# A nanobody against a barstar-like protein

The target is a barstar (barnase inhibitor) domain-containing protein from Bacteroidota, and the sequence used here may be just one domain of it.

Target sequence: MALILENTNQVEFHSDLNNLISPFKEKFKSLNWLVAEQDYLILDSSDSKFTNKINLDSDFFQFDGHELLDILEGHNIQFNWGIFCGMTNRLNYIREEDLPFADGNSRIWSHPDEFFYSNSEIEIICFDSSLTVLKFRDHKIEESWRRVFTDAKKLEK

The binder is a nanobody of 119 residues, with three complementarity-determining regions (CDRs) carried on a framework.

Starting sequence: QLQLVESGGGLVQPGGSLRLSCEASGFTISLLEMYWYRQAPGKQRELVAFISDDGFIYYADSVKGRFTISRDNAKNTVYLQMNSLRPEDTAIYYCAKSHNRRVNDESYWGKGTPVTVSS

Predicted starting complex, target first:
Amino acid sequence: MALILENTNQVEFHSDLNNLISPFKEKFKSLNWLVAEQDYLILDSSDSKFTNKINLDSDFFQFDGHELLDILEGHNIQFNWGIFCGMTNRLNYIREEDLPFADGNSRIWSHPDEFFYSNSEIEIICFDSSLTVLKFRDHKIEESWRRVFTDAKKLEK
Amino acid sequence: QLQLVESGGGLVQPGGSLRLSCEASGFTISLLEMYWYRQAPGKQRELVAFISDDGFIYYADSVKGRFTISRDNAKNTVYLQMNSLRPEDTAIYYCAKSHNRRVNDESYWGKGTPVTVSS
Repeated sequence: MALILENTNQVEFHSDLNNLISPFKEKFKSLNWLVAEQDYLILDSSDSKFTNKINLDSDFFQFDGHELLDILEGHNIQFNWGIFCGMTNRLNYIREEDLPFADGNSRIWSHPDEFFYSNSEIEIICFDSSLTVLKFRDHKIEESWRRVFTDAKKLEK
Repeated sequence: QLQLVESGGGLVQPGGSLRLSCEASGFTISLLEMYWYRQAPGKQRELVAFISDDGFIYYADSVKGRFTISRDNAKNTVYLQMNSLRPEDTAIYYCAKSHNRRVNDESYWGKGTPVTVSS
């Protein structure tokens, strides 16, 4: 089921991933994450040397959950855009044309229960700094998340 | 020569109505998501509404029930009907089209149309 979080005080900004993932942090660490369509700002650094150490030219990244969590906990990152697919297995090969995308993708709205990948357990869509969509394959994790983020609504067609 | 041209803005009293138009030229909107944003002086630009190519519509909670987005693909135009206007709706309103990184799309924004809601 897809959930939308918008217009809420429960997060400092709509794509505050550290806050958003806190109810399922152990599950987050157990997954392999594909990150695509990323457009982000690192808020805790005014040091230009730091921004040069992050590879901003890649079309996507793959991290294990421990790696991604370390990055998210080590920095204050605001994602203007970004798609995060938490999968049971790492993808061996990804063509650029097969990357998930949000801007201009009407299927997110017309087919809200559809995952980008069949082996995704959790998917997160940061949309234009304005809203976040989360999808959980495990209903128990979804319910635990909804108890914390009570302003979230079911994304309905 | 890709262009988005907004029109229909102006000065209106609280409770009034305006209809904004966004005409596209140099490309066809029928397969695109089309967006309305607004930016008040000294504030960040915010998403107001969008309409997908297959008819899904999103409204920000601040405008839901008062604003209506629509599209006319034959006229290559997107509209924003704004009813029950409030002083906090005062902003420059911008039309935008979706950006698809796969096609290296360049022009995302119109020049804007100012809306002032004041007694």

The site on the target includes Ser106, Trp109 and Ser110 in a helical stretch, along with the strand residues Phe127, Ser130 and Leu131. Loops contribute Phe101, Leu155 and the acidic side chains of Glu6, Glu37, Asp103 and Asp128. Residues are numbered sequentially along each chain, without an antibody numbering scheme.

Each trial edits the parent sequence, meaning the best design up to that point, and is compared with it. All structures, and all judgments of whether an edit strengthens, weakens or preserves binding, are computed rather than measured.

## CDR2 and the target helix

In the first trial, changing serine 52 to glycine and aspartate 54 to glycine is predicted to make the binder less sticky toward the target. In the parent sequence, Ser52 only grazes target Ser106, while Asp54 forms a hydrogen bond with target Ser110. The variant cannot be placed on the target with confidence. Glycine offers no side chain for hydrogen bonding and may also loosen the loop, but this trial cannot apportion the loss between the two edits.

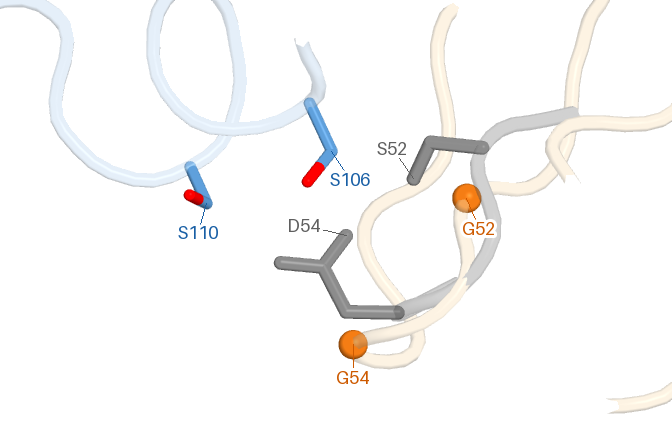
Binder serine 52 to glycine and aspartate 54 to glycine near target Ser106 and Ser110, with old side chains in gray, new ones in orange and target residues in blue. Only one of the repeated predictions is pictured each time, with dashes for its possible hydrogen bonds; only those that persist from model to model count as bonds in the text.

With aspartate 54 to tyrosine, predicted binding suffers. The small, charged partner of target Ser110 gives way to a bulky, neutral ring, and no reliable arrangement of the complex emerges. Either the added size or the missing carboxylate could be responsible.

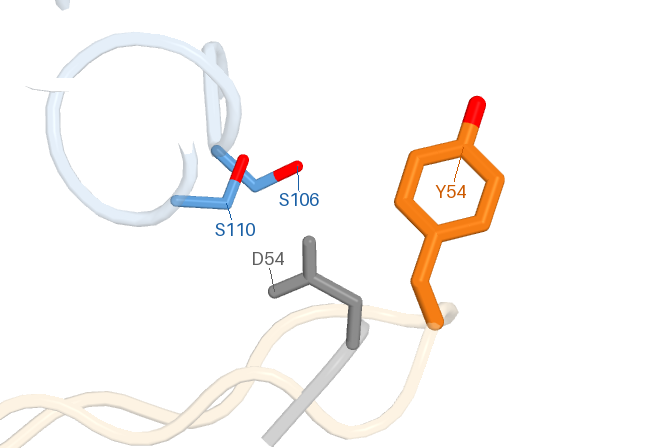
Binder aspartate 54 to tyrosine, beside target Ser106 and Ser110.

The aspartate 54 to glutamate variant, modelled in complex with the target, is seemingly no different as a binder. Glu54 retains the hydrogen bond to target Ser110 and also rests against target Ser106. The position evidently has room for an extra methylene group when the carboxylate is kept. With no clear gain, the parent sequence retains aspartate.

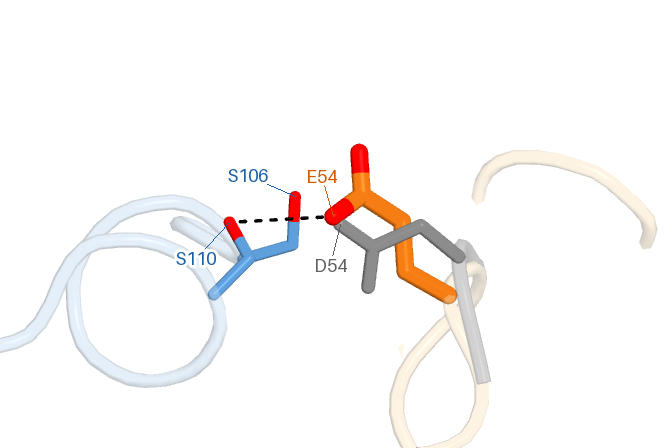
Binder aspartate 54 to glutamate, beside target Ser106 and Ser110.

Changing aspartate 54 to serine is expected to weaken the binder's hold on the target. Serine could in principle form a hydrogen bond with target Ser110, but the model is too uncertain to show whether it does. Since both a small and a large neutral residue fall short where glutamate does not, the likely preference at this position is for a carboxylate, which is a strong hydrogen bond acceptor.

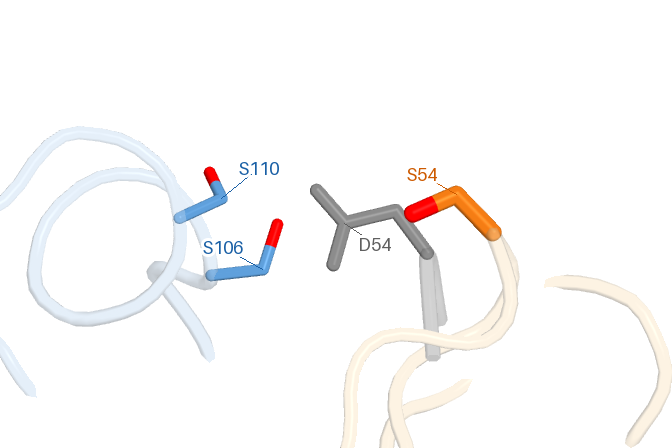
Binder aspartate 54 to serine, beside target Ser106 and Ser110.

## The aromatic residues of CDR2

With phenylalanine 56 to tyrosine, predicted binding is essentially unaffected. Binder Phe56 lies against target Trp109 and Leu155. Tyrosine keeps the contact with the tryptophan but not the leucine, and elsewhere binder Asp61 loses its hydrogen bond to target Asn7. An aromatic ring against Trp109 may therefore matter more than either lost contact. The edit is not carried forward.

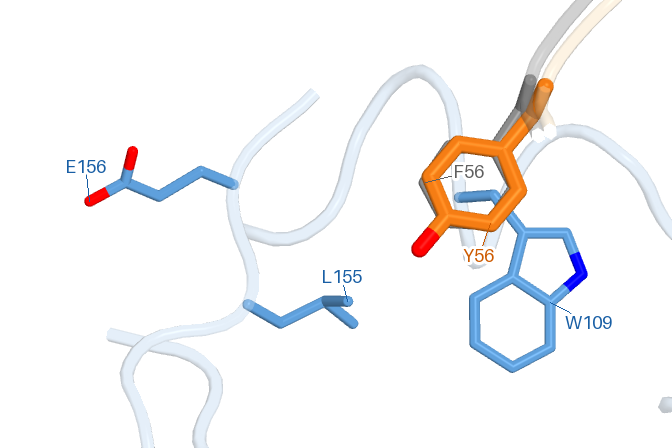
Binder phenylalanine 56 to tyrosine, with target Trp109, Leu155 and Glu156.

The variant combining phenylalanine 50 to arginine with tyrosine 58 to asparagine appears, when modelled, to be a far weaker binder. In the parent sequence, Phe50 sits against target Trp109 and Phe127, while Tyr58 touches target Leu131 and Glu6 and forms a hydrogen bond with the latter. The variant has no dependable placement on the target. Replacing both rings with polar groups plausibly removes much of the nonpolar packing, although their separate effects cannot be read here.

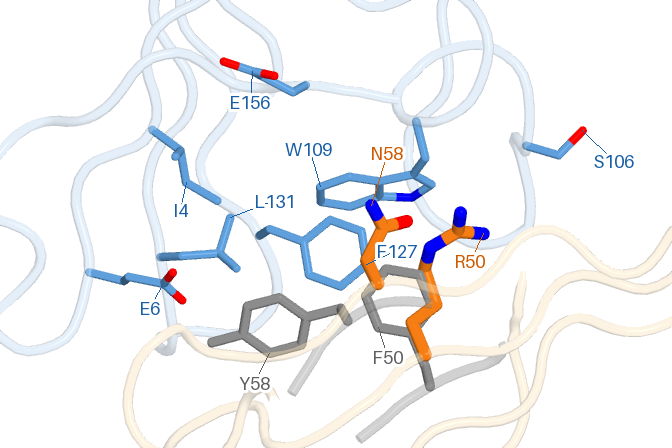
Binder phenylalanine 50 to arginine and tyrosine 58 to asparagine, with target residues including Glu6, Trp109, Phe127 and Leu131.

On its own, phenylalanine 50 to aspartate is predicted to render the binder far less sticky. Again the geometry of the complex is unresolved. A carboxylate facing target Trp109 and Phe127 would have to shed water with little compensation, and it could not fill the space left by the ring. This single edit supports the inference that binder Phe50 anchors the aromatic patch.

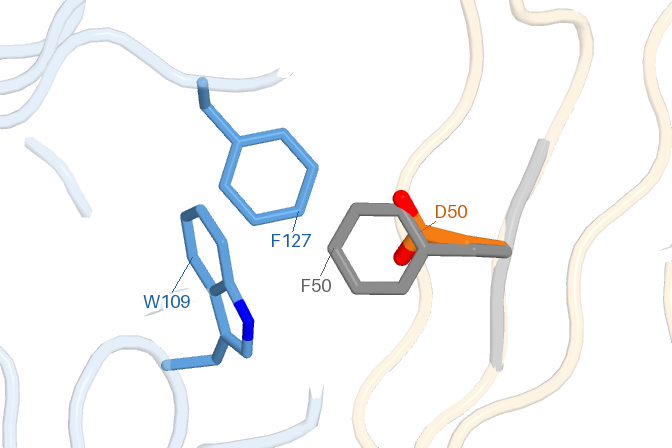
Binder phenylalanine 50 to aspartate, with the variant superimposed on the parent's pose beside target Trp109 and Phe127.

## CDR3, CDR1 and the acidic loops

With arginine 101 to serine, computed binding declines. Binder Arg101 makes only glancing contact with target Glu37, and the variant yields no trustworthy complex, so direct contacts do not explain the result. One possibility is that the positive charge attracts this acidic region from a distance. The starting sequence remains the parent sequence.

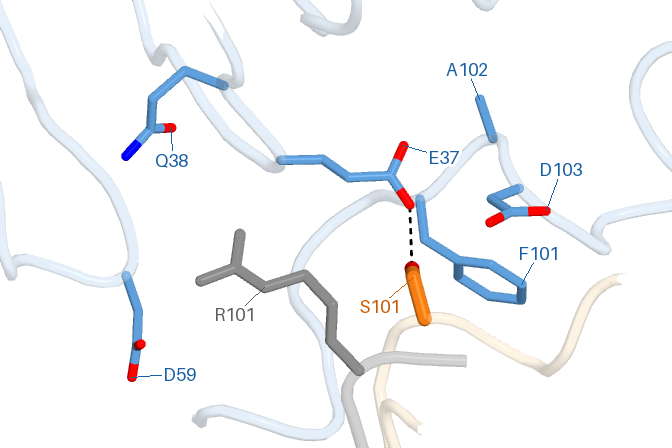
Binder arginine 101 to serine, with target residues including Glu37, Asp59, Phe101 and Asp103.

The glutamate 33 to threonine variant, modelled with the target, is seemingly a stronger binder. Glu33, in CDR1, forms hydrogen bonds with target Trp109 and the backbone of target Gly104, against which it also rests. However, it holds a negative charge close to target Asp103. Thr33 gives up those bonds and merely brushes Gly104, which suggests that relief of charge repulsion outweighs the lost contacts. A side chain can thus look well connected and still be costly. Thr33 enters the parent sequence.

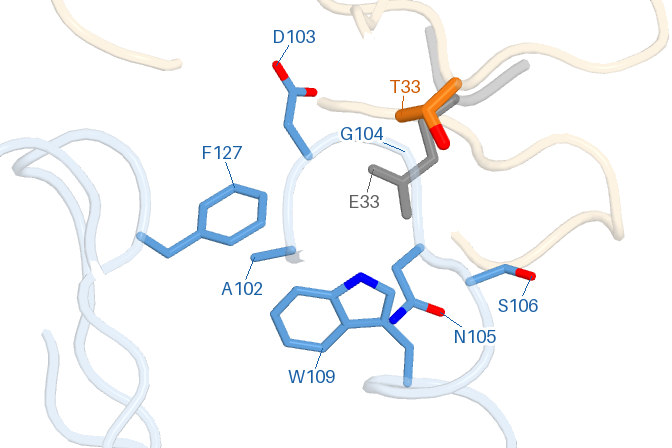
Binder glutamate 33 to threonine, with target residues including Asp103, Gly104 and Trp109.

Changing histidine 99 to asparagine is predicted to leave the binder about as sticky as before. Both residues form a hydrogen bond to target Asp103 through their own backbone, an interaction that need not depend on the side chain. The bond from binder Asp61 to target Asn7 again disappears without evident cost. The parent sequence keeps His99.

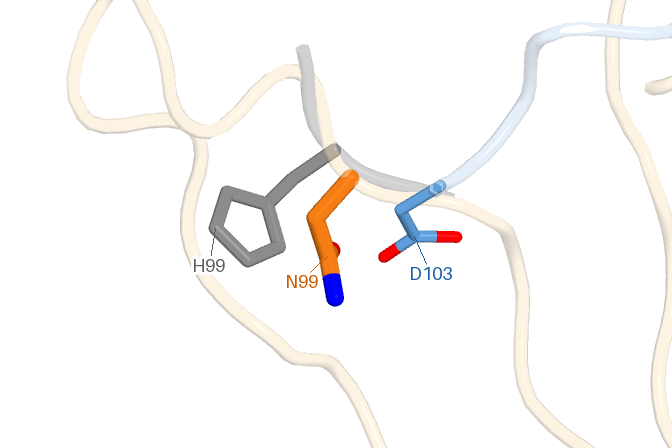
Binder histidine 99 to asparagine, beside target Asp103.

## Around target Trp109 and Phe101

With phenylalanine 56 to leucine, predicted binding suffers. In the current parent sequence Phe56 contacts target Trp109, whereas Leu56 touches target Ser106 and Ser110 as well. Binder Tyr35 gains a hydrogen bond to the backbone of target Gly104, and binder Leu47 gains contact with target Phe127 and a backbone hydrogen bond to target Ser130. Meanwhile, binder Asp54 loses the hydrogen bond it makes to target Ser106 in this parent, and binder Asp61 loses its bond to target Asn7.

These mixed changes do not readily account for the outcome. Since tyrosine is tolerated at position 56 and leucine is not, a flat aromatic ring probably suits Trp109 better than a branched aliphatic group does.

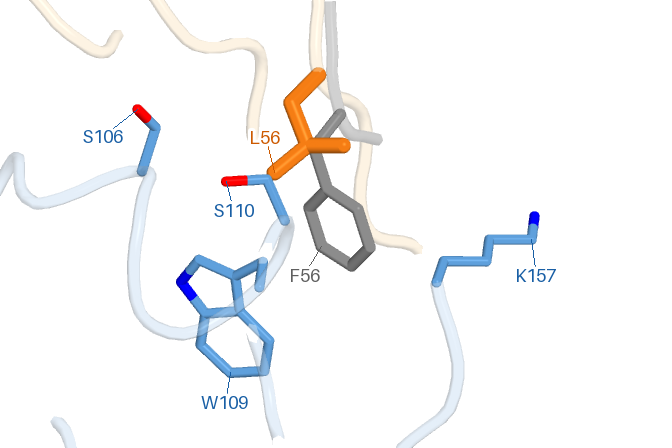
Binder phenylalanine 56 to leucine, with target Ser106, Trp109, Ser110 and Lys157.

The modelled arginine 102 to leucine variant appears to be a weaker binder. Binder Arg102 lies along target Phe101 and donates a hydrogen bond to the backbone of target Glu97. Leu102 makes no persistent contact with the target, presumably because it lacks both the reach and the polar tip of arginine. Neither leucine edit is retained.

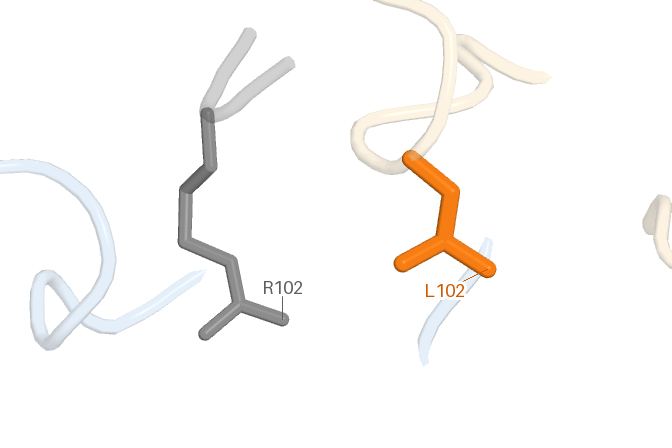
Binder arginine 102 to leucine, with the parent superimposed on the variant's pose and no target residue near enough to be drawn.

## CDR3 near target Glu37 and Asp103

Changing arginine 101 to tyrosine is predicted to make the binder far less sticky toward the target. Both side chains rest against target Glu37. The hydrogen bond from binder Asp61 to target Asn7 is lost, but that also happens in trials with unchanged outcomes, so the contacts poorly explain such a large drop. Serine and tyrosine both remove a positive charge near Glu37, which points to an electrostatic role for binder Arg101.

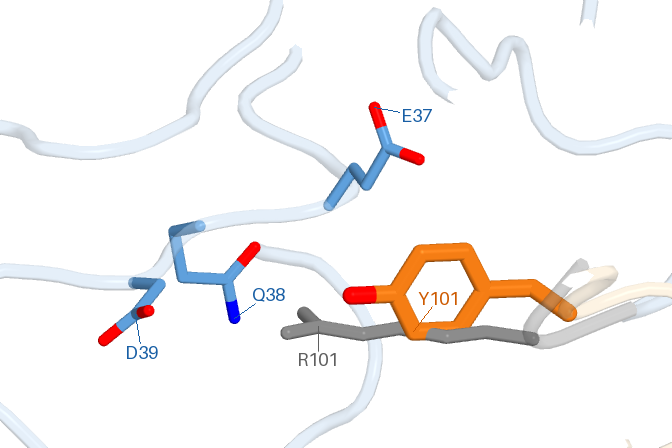
Binder arginine 101 to tyrosine, with target Glu37, Gln38 and Asp39.

With histidine 99 to arginine and asparagine 100 to aspartate together, predicted binding improves. Position 99 keeps its backbone hydrogen bond to target Asp103, and position 100 has no lasting contact with the target before or after. The differences lie elsewhere. Binder Arg101 gains a salt bridge with target Glu37 and settles against target Phe101, while binder Arg102 releases target Phe101 and the backbone of target Glu97. Binder Asp54 shifts its hydrogen bond from target Ser106 to Ser110.

The pair may reshape CDR3 so that it presents positive charge more effectively to the acidic surface, but neither edit can be credited alone. Both join Thr33 in the parent sequence.

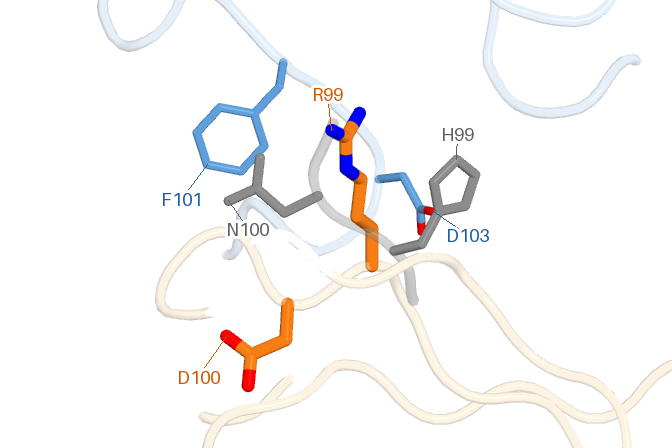
Binder histidine 99 to arginine and asparagine 100 to aspartate, with target Phe101 and Asp103.

The variant carrying serine 98 to asparagine and arginine 101 to phenylalanine is seemingly a weaker binder in the modelled complex. Asn98 preserves the serine's contact with target Asp103 and extends to target Gly104. The new phenylalanine touches target Glu37 and Asp103 but cannot form the arginine's salt bridge, and contact with target Phe101 passes back to binder Arg102. Farther away, binder Tyr37 and Leu47 lose their packing against target Asp128 and Ser130, respectively, and binder Tyr58 loses its hydrogen bond to target Glu6. A penalty for removing the charge would fit the other edits at position 101, although Asn98 may contribute. The pair is set aside.

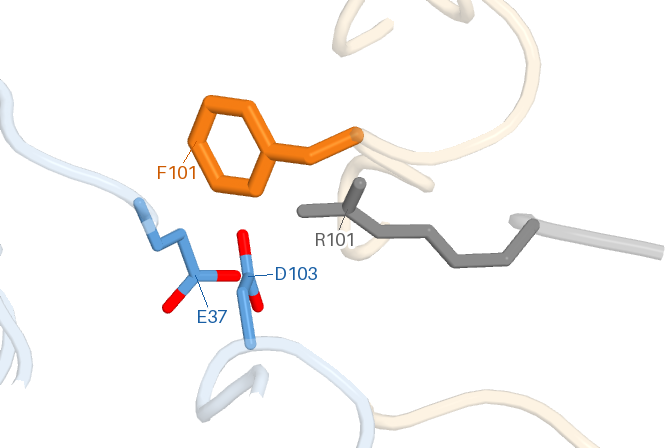
Binder arginine 101 to phenylalanine near target Glu37 and Asp103, with the parent superimposed on the variant's pose.

## The serines facing target Ser106 and Asp103

Changing serine 52 to threonine is predicted to render the binder stickier toward the target. Where Ser52 scarcely reaches target Ser106, Thr52 fits against both Ser106 and Trp109. Threonine keeps the hydroxyl and adds a methyl group, which probably fills a small gap beside the helix. Thr52 is carried into the parent sequence.

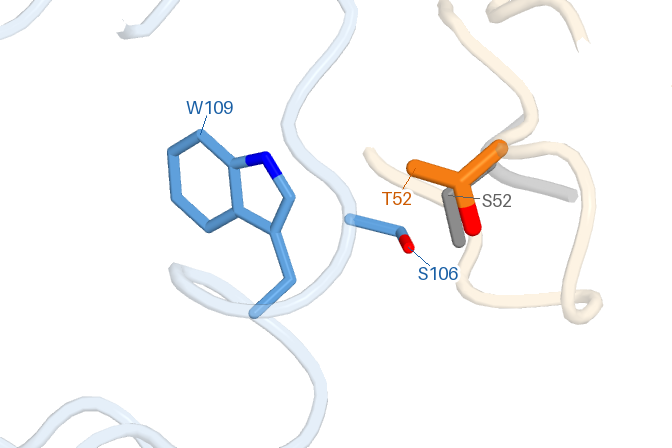
Binder serine 52 to threonine, with target Ser106 and Trp109.

With serine 98 to lysine, predicted binding suffers greatly. Binder Ser98 sits directly against target Asp103, so a positive charge might seem a natural partner, yet the variant cannot be positioned reliably on the target. A likely reason is that the long side chain does not fit. Opposite charges help only when there is room to bring them together.

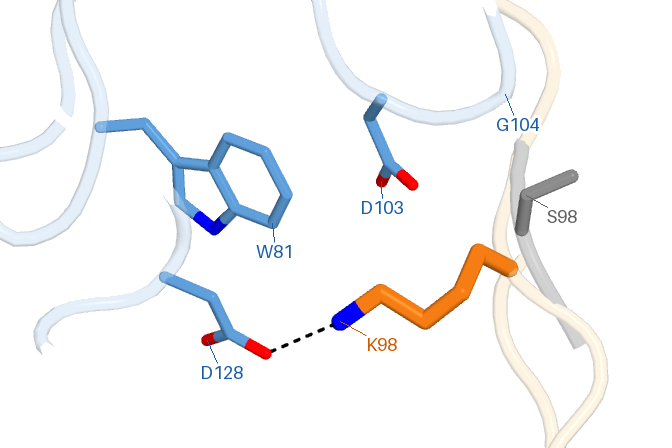
Binder serine 98 to lysine, with target Trp81, Asp103, Gly104 and Asp128.

The variant combining tyrosine 58 to phenylalanine with serine 98 to tryptophan appears, when modelled, to be a far weaker binder. Phe58 lacks the hydroxyl with which tyrosine can bond to target Glu6, and Trp98 puts a very large side chain where serine meets target Asp103. The complex is too uncertain to reveal new contacts. Crowding at position 98 would agree with the lysine result, but the effect of the edit at position 58 is not isolated. Neither edit is kept.

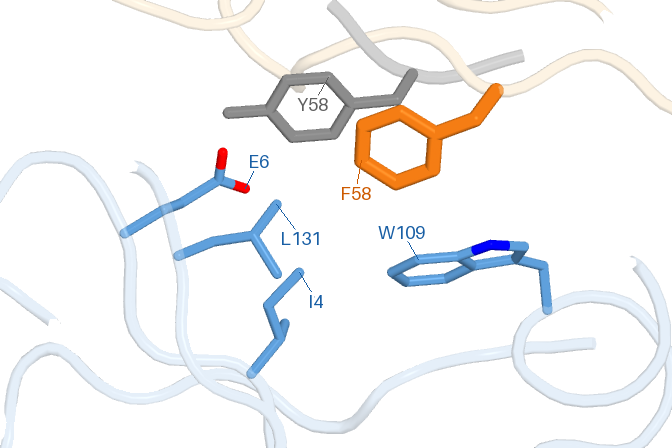
Binder tyrosine 58 to phenylalanine, with target Ile4, Glu6, Trp109 and Leu131.

## The interface as a whole

The best design of the series carries glutamate 33 to threonine, serine 52 to threonine, histidine 99 to arginine and asparagine 100 to aspartate. Its predicted binding is far better than that of the starting sequence, and its interface is modelled with moderate confidence.

Final sequence: QLQLVESGGGLVQPGGSLRLSCEASGFTISLLTMYWYRQAPGKQRELVAFITDDGFIYYADSVKGRFTISRDNAKNTVYLQMNSLRPEDTAIYYCAKSRDRRVNDESYWGKGTPVTVSS

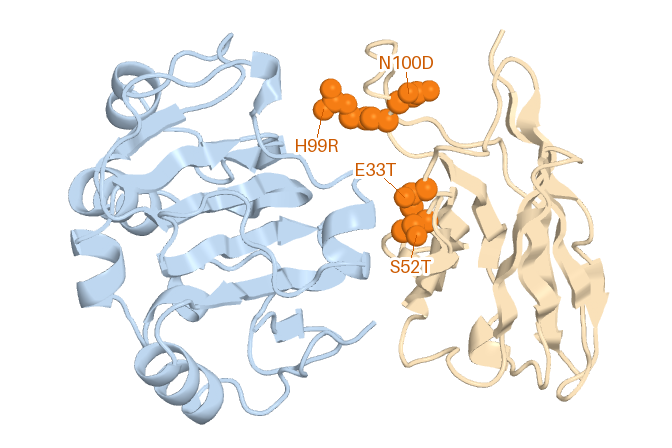
The whole final complex, with the target in pale blue, the binder in pale orange and the side chains that differ from the start as orange spheres.

The predictions favor a binder that covers the target's nonpolar patch with aromatic rings. Binder Phe50 meets target Trp109 and Phe127, and position 56 suits phenylalanine or tyrosine against Trp109. Beside the helix, they favor threonine at binder position 52 and a carboxylate, either aspartate or glutamate, at position 54. Binder Tyr35, Tyr37 and Tyr58 supply hydrogen bonds to target Asp103, Asp128 and Glu6, respectively, although no trial tests any of them alone.

Toward the acidic loops, the predictions favor neutral threonine at binder position 33, a small residue such as serine at 98, and arginine at 101 together with the Arg99 and Asp100 pair. In the final model it is binder Arg99 that forms the salt bridge with target Glu37, while binder Arg101 lies against target Phe101, so the preference for positive charge is clearer than the exact pairing.

The changes to avoid in the binder, on these predictions, are glutamate at position 33, a charged residue at 50, loss of the carboxylate at 54, leucine at 56 or 102, a bulky side chain at 98 and a neutral one at 101.